# Reading a minibinder's interface with glucosamine-6-phosphate deaminase 2

The starting design is a 94-residue minibinder that rests its third and fourth helices against the target, glucosamine-6-phosphate deaminase 2. Nothing here is measured in a lab: both the structures and the effect of each change are computed.

Target sequence: MRLVILDNYDLASEWAAKYICNRIIQFKPGQDRYFTLGLPTGSTPLGCYKKLIEYHKNGHLSFKYVKTFNMDEYVGLPRNHPESYHSYMWNNFFKHIDIDPNNAHILDGNAADLQAECDAFENKIKEAGGIDLFVGGIGPDGHIAFNEPGSSLVSRTRLKTLAMDTILANAKYFDGDLSKVPTMALTVGVGTVMDAREVMILITGAHKAFALYKAIEEGVNHMWTVSAFQQHPRTIFVCDEDATLELRVKTVKYFKGLMHVHNKLVDPLFSMKDGN

Starting binder sequence: DDDEFLEYLELMSEFLDEEDVEELFRVFRRIVEREDEFLMKRMRRVARYAKRVRRDDDDDDDDDRRRRRRDARRIARRFLRDTEEYLDEEDERR

Here is the predicted structure of the unmutated complex.
Amino acid sequence: MRLVILDNYDLASEWAAKYICNRIIQFKPGQDRYFTLGLPTGSTPLGCYKKLIEYHKNGHLSFKYVKTFNMDEYVGLPRNHPESYHSYMWNNFFKHIDIDPNNAHILDGNAADLQAECDAFENKIKEAGGIDLFVGGIGPDGHIAFNEPGSSLVSRTRLKTLAMDTILANAKYFDGDLSKVPTMALTVGVGTVMDAREVMILITGAHKAFALYKAIEEGVNHMWTVSAFQQHPRTIFVCDEDATLELRVKTVKYFKGLMHVHNKLVDPLFSMKDGN
Amino acid sequence: DDDEFLEYLELMSEFLDEEDVEELFRVFRRIVEREDEFLMKRMRRVARYAKRVRRDDDDDDDDDRRRRRRDARRIARRFLRDTEEYLDEEDERR
């Protein structure tokens, strides 16, 4: 496991975007071989998406031969609703890049058979050859996707009833009208994300600092579902300094002492030219 | 810098009990005496976070205010205890 510590949100976002960009370029996607990318929503990845769009518009990065799979979607929310994750992804990312819309996979929260939709989503991942890189964020309680505390660490894509605290926190996005707030979602499981060849978790801000502490300094624990990634062979946590404020001094110094190694992972000219 | 040191102590002291404030003073002195650039920067970051929490008390809803203050108390206490442990272990290694 790597912990990459940047001074602030913008630098953490830039590092993550460079990593994703390098992984796609080094993979050399083409019509016979697609790069498969798992993607999150929320406020944390916005800076990363902005940088990826910049790299695309500058001519450095193409998404033409990339397939994407999002982590979750609300049940019963119109697809074009401003708060749907479909709308989030199109407005903040997909409409600004050259991905084929047929290769951008988001769970359909309005499917007639929600379990069949979840099973089909898992099968699309398998048919794509599995996820090459799954990018995620976490909540302050350490959840990934909608895998809230107590979720099985081997869970698959499934229907989830949202916790009351989540419903209440979401009310502000629906004009405070609780009757309009989704009470259910379709979500990839912890096991679904663990199956990826690489996992990158974005964690920024002091309000996430306790979750980061639980993720890396304490044991694997289903009450902090992000802690499952301690067992993943290729996991990178990307954070800002504020997110480290609950980590032990020795832990922070150890990983900051490795930044010269971490930075080689995001230098596309250095990585390509060194050839070593 | 003595003025910077005292400012940081004052900012964090709101989130600690009196015994912990006395211990924080001793830890701050050890950081300065060792000229440990990493610990100086971390000390500054915790103090600046405490400053933001104090400044933001008056306009947010009660649940957000309680959460931020609880987080600030935990962060201040962790800084104190984790830094002291680190410094003690470094002294044992010489």

On binder helix 3, Phe38 lies against the target's Val252, Lys253 and Lys256, and Arg42 hydrogen-bonds to target Thr244 and Leu247. Binder Arg45 and Arg52 form salt bridges with target Asp242. On helix 4, Arg74 and Arg78 pair with Glu246 in a target loop, while Tyr86 and Glu89 reach the target's Lys253 and Lys250, respectively.

Each variant is built on, and compared with, the baseline, meaning the best design so far. All substitutions are in the binder.

## Along the target's lysine-rich helix

Q: Is the F38L+E89P variant predicted to bind less or more avidly than the baseline?

A: Much less avidly. Leucine at 38 still reaches target Lys253 and Lys256 but loses Val252, which the larger ring covers. Pro89 gives up the salt bridge to target Lys250 and, lacking a backbone NH, may also disturb helix 4. Either substitution could be responsible.

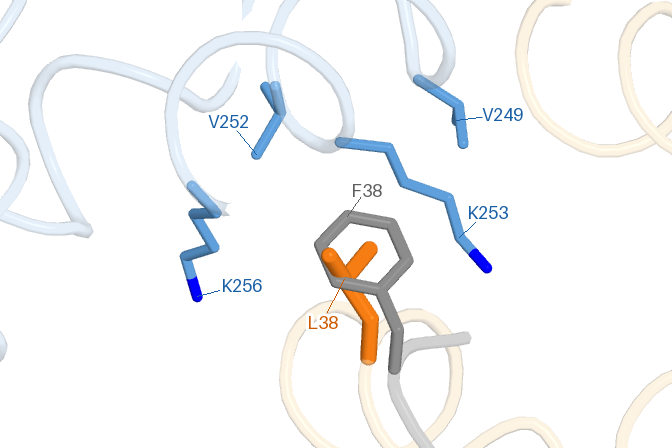
F38L beside target Val249, Val252, Lys253 and Lys256, with the old side chain gray, the new one orange and target residues blue. In every panel, a dashed line is a polar contact in that particular model; the discussion ignores those that don't recur across predictions.

Q: Which direction does predicted binding move with D71N+E89M?

A: Nowhere; it stays about flat. Binder position 71 only grazes target His207, whether as aspartate or asparagine. Met89 loses the bridge to target Lys250, so that ion pair seems dispensable. This suggests that the previous drop comes from the missing ring or from proline itself.

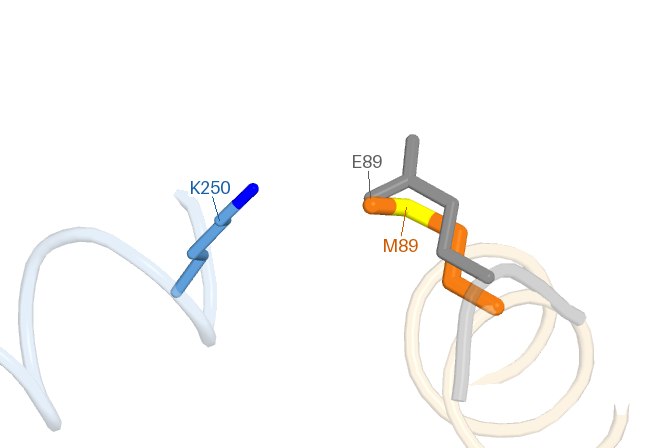
E89M shown with target Lys250.

Q: Is modelled binding preserved in the F38Q+T83V variant?

A: No, it's reduced. Polar Gln38 keeps only target Lys256, and binder Tyr86 loses its hydrogen bond to Lys253. Position 83 skims target Val249 before and after. New contacts, including a salt bridge from binder Lys41 to target Glu241, do not compensate. An aromatic ring probably suits this surface of valine and lysine carbons better than an amide does.

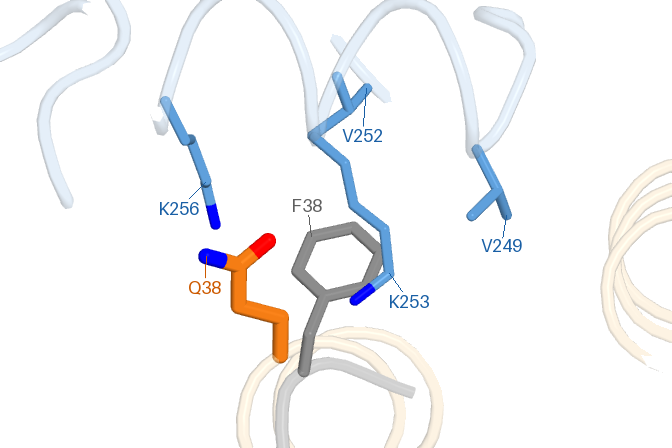
F38Q among target Val249, Val252, Lys253 and Lys256.

## Around the target's Glu246 loop

Q: If the binder carried V46I+R78P, would it be expected to bind more strongly?

A: No, it would weaken sharply. The larger Ile46 makes fuller contact with target Leu245, but Pro78 loses both the arginine's salt bridge to Glu246 and its contact with Tyr213. A proline within helix 4 may add backbone strain to those losses.

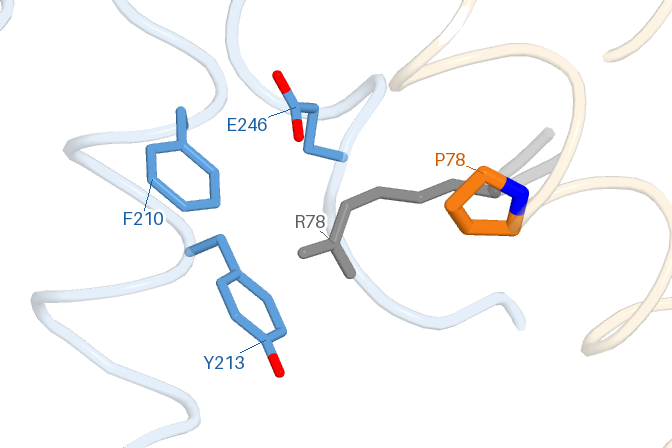
R78P near target Phe210, Tyr213 and Glu246.

Q: Is R42Y+R78I a neutral change as far as predicted binding goes?

A: No, it's detrimental. Tyr42 leans on target Val249 but lacks the arginine's hydrogen bonds to the Thr244 and Leu247 backbones. Ile78 touches target Glu246 without pairing with its charge. Binder Arg45 also loses its links to target Asp7 and Asp242, so nonpolar contact appears a poor exchange for this polar network.

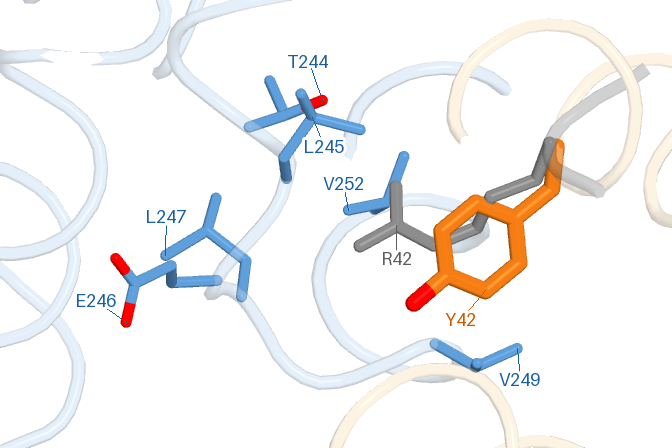
R42Y beside the target stretch from Thr244 to Leu247, with Val249 and Val252.

Q: Does the R42S+R78E variant bind less or more avidly in the prediction?

A: Less avidly. Neither new residue keeps a stable hold on the target. Serine is probably too short, and glutamate brings a negative charge toward target Glu246. Binder Arg45 switches from target Asp242 to Glu241, ending up near the like-charged Lys256. With both arginines again replaced together, their separate contributions remain unknown.

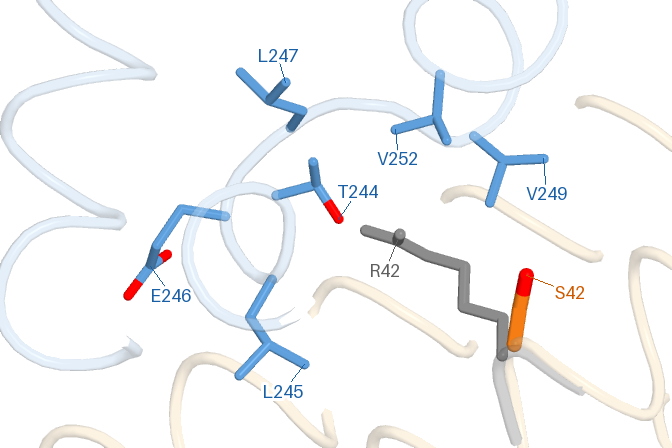
R42S with target Thr244 through Leu247, Val249 and Val252.

Q: Which way does computed binding move with R52N+R74Y?

A: Downward. Neutral Asn52 loses the salt bridge to target Asp242. Binder Arg74 lies along target Phe210 and pairs with Glu246, whereas tyrosine merely brushes Glu246. Despite its ring, it does not take over the contact with Phe210.

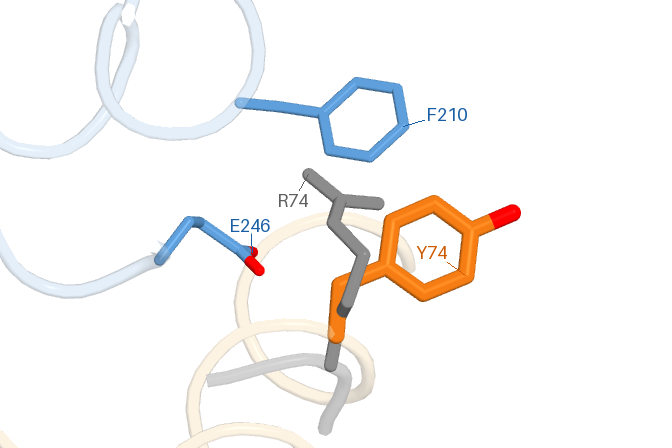
R74Y next to target Phe210 and Glu246.

Q: Does the R52E+R74V variant preserve predicted binding?

A: No, it's reduced. The same salt bridges disappear: Glu52 has the wrong charge for target Asp242, and short Val74 hardly reaches Glu246. Different replacements giving a similar result suggest that the loss of one or both arginines is what matters.

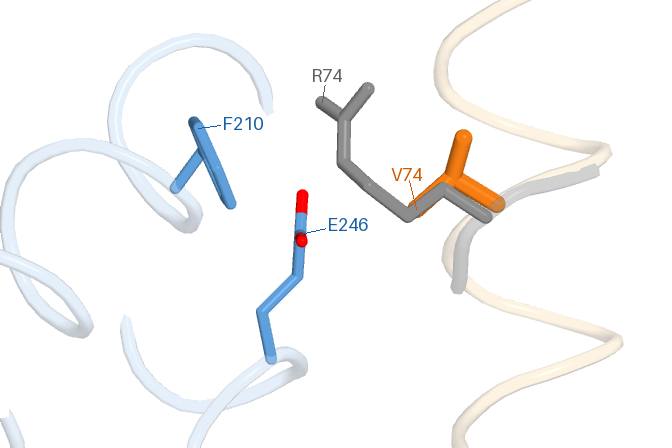
R74V with target Phe210 and Glu246.

## The binder's tyrosines

Q: Would Y49K+Y86Q strengthen modelled binding?

A: No, it would weaken it greatly. Lys49 still meets target Ala206. Gln86 keeps target Val249 but loses the tyrosine's packing and hydrogen bond with Lys253, and a new bridge from binder Glu90 to that lysine does not make up the difference. The contacts point toward position 86, although losing the ring at 49 may also count.

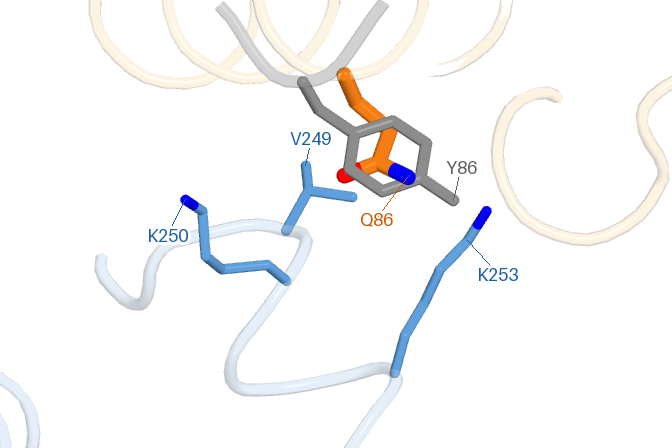
Y86Q near target Val249, Lys250 and Lys253.

## Helix 4 and its neighbours across the interface

Q: Is D71A+R74G predicted to be neutral for binding?

A: No, it's detrimental. Position 71 trades a faint contact with target His207 for one with Glu246. Gly74 loses the Phe210 contact and the Glu246 salt bridge, though binder Ile75 gains a backbone hydrogen bond to Glu246. Since binder Arg52 is retained this time, the result strengthens the case for Arg74. Glycine may also loosen the helix.

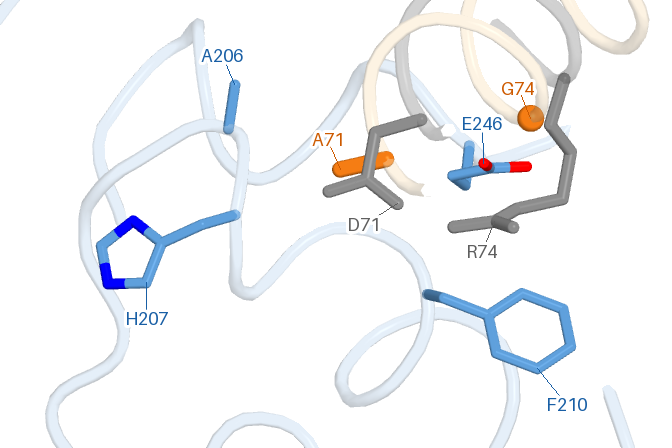
R74G and D71A with target Ala206, His207, Phe210 and Glu246.

Q: Is the R78L+T83W variant expected to bind less or more avidly than the baseline?

A: Less avidly. Trp83 settles against target Val249, as does binder Asp82, but Leu78 loses Tyr213 and can only touch Glu246 without a salt bridge. Every replacement of Arg78 so far accompanies a decline, which suggests that both its reach and its charge are useful.

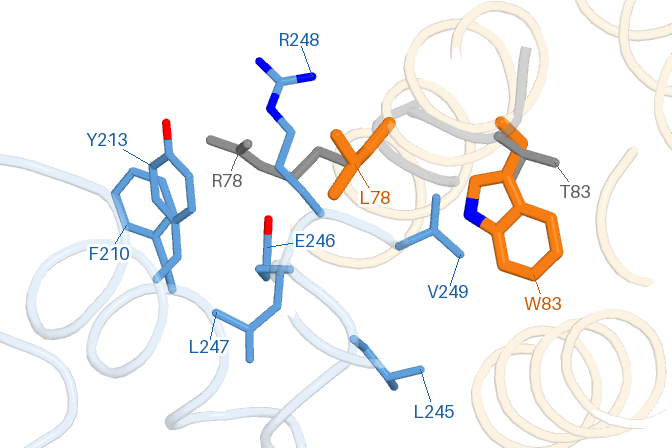
R78L and T83W with target Phe210, Tyr213 and Leu245 through Val249.

Q: Which direction does predicted binding take with L39M+D82L?

A: Upward, and this variant becomes the baseline. Met39 keeps the leucine's contact with target Val249, while Leu82 lies against Glu246 as well as Arg248. Binder Arg78 gains a hydrogen bond to the Glu246 backbone, and binder Val46 and Ile75 gain contact with target Leu245 and Ala206, respectively. Binder Arg42 loses its bond to Leu247. Removing a negative charge beside Glu246 plausibly helps the loop fit closely, though Met39 may contribute.

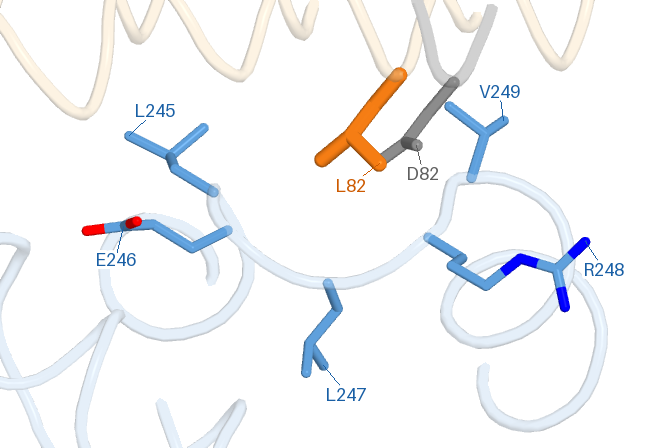
D82L against the target stretch from Leu245 to Val249.

Q: Is computed binding preserved when I75V+E89D is added to this baseline?

A: Yes, essentially preserved, and the baseline stays as it is. The smaller Val75 loses target Ala206 but keeps Glu246. Binder Glu89, which pairs with target Arg248 in this baseline, loses that bridge when shortened to aspartate. Once more, a salt bridge from position 89 appears optional.

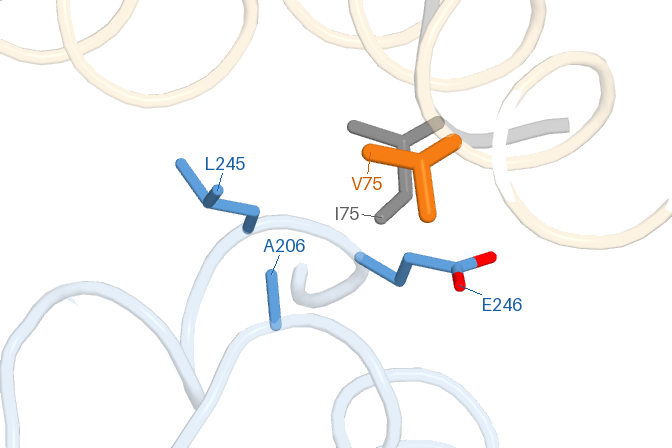
I75V with target Ala206, Leu245 and Glu246.

## Near the target's Ala206 and His207

Q: If the baseline carried Y49F+R68Y, would its predicted binding get stronger?

A: Yes, it would, and both substitutions are carried forward. Phe49 stays against target Ala206, so the tyrosine's hydroxyl seems unnecessary. Tyr68 rests against target His207, where the arginine has no lasting contact. That added ring contact is a plausible source of the gain, but neither substitution is tested alone.

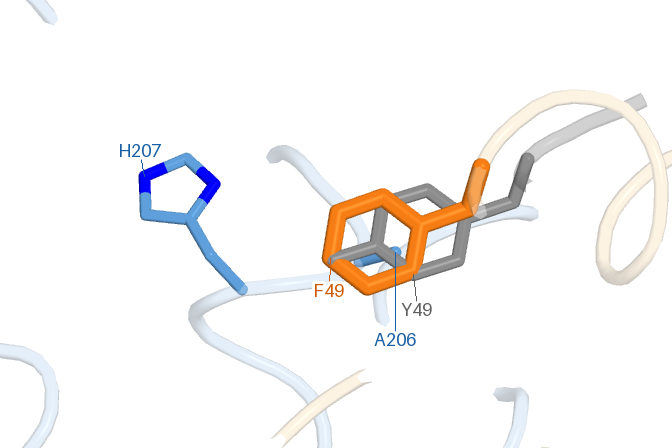
Y49F beside target Ala206 and His207.

Q: Is R67Y+L82D a neutral change for modelled binding?

A: No, it's strongly detrimental. Position 67 shifts from grazing target Pro140 to grazing His207. The restored Asp82 keeps target Arg248 but loses Glu246. Although binder Arg42 regains its bond to Leu247, binder Phe38, Tyr68 and Ile75 lose target Val249, His207 and Ala206, respectively. This fits a preference for leucine at 82, but Tyr67 could also be unsettling its neighbour Tyr68.

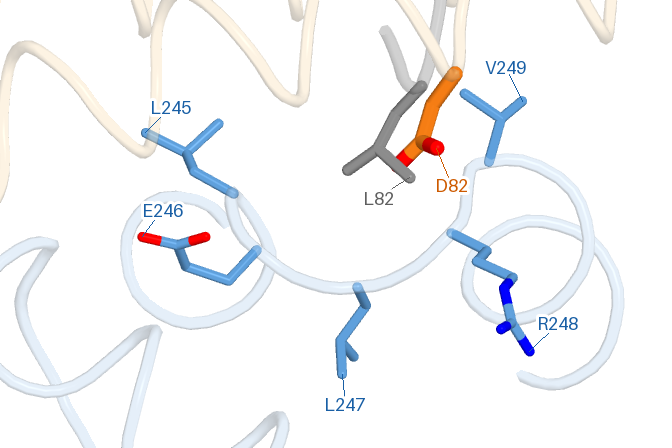
L82D with target Leu245 through Val249.

## What this target wants from a binder

The best design overall carries L39M+Y49F+R68Y+D82L. It is predicted to bind better than the start, and its interface is modelled with confidence.

Final binder sequence: DDDEFLEYLELMSEFLDEEDVEELFRVFRRIVEREDEFMMKRMRRVARFAKRVRRDDDDDDDDDRRRYRRDARRIARRFLRLTEEYLDEEDERR

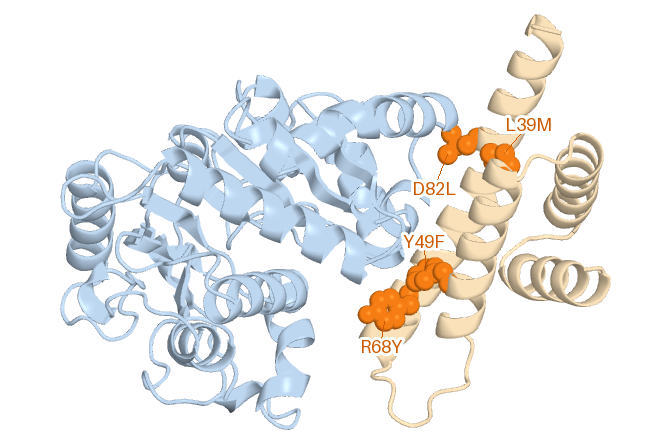
The whole final complex, with the target pale blue, the binder pale orange and side chains that differ from the start as orange spheres.

Because substitutions come in pairs, each preference is an inference. The predictions favor long, positive side chains at binder positions 74 and 78, where arginines pair with target Glu246 and lie against Phe210 and Tyr213. They also favor keeping Arg42 for its hydrogen bonds to target Thr244. Binder Arg45, never substituted, still bridges to target Asp242, whereas the bridge from Arg52 is absent in the final model.

Around this polar core, the predictions favor aromatic and nonpolar residues: Phe38 and Tyr86 on the target's lysine-rich helix, Phe49 by Ala206, Tyr68 by His207, and Leu82 against the Glu246 loop, with Met39 accepted beside Val249. Binder positions 71, 75 and 89 tolerate some change. The choices to avoid, by these predictions, are proline or glycine in helix 4, acidic residues at 78 or 82, and giving up the rings at 38 and 86.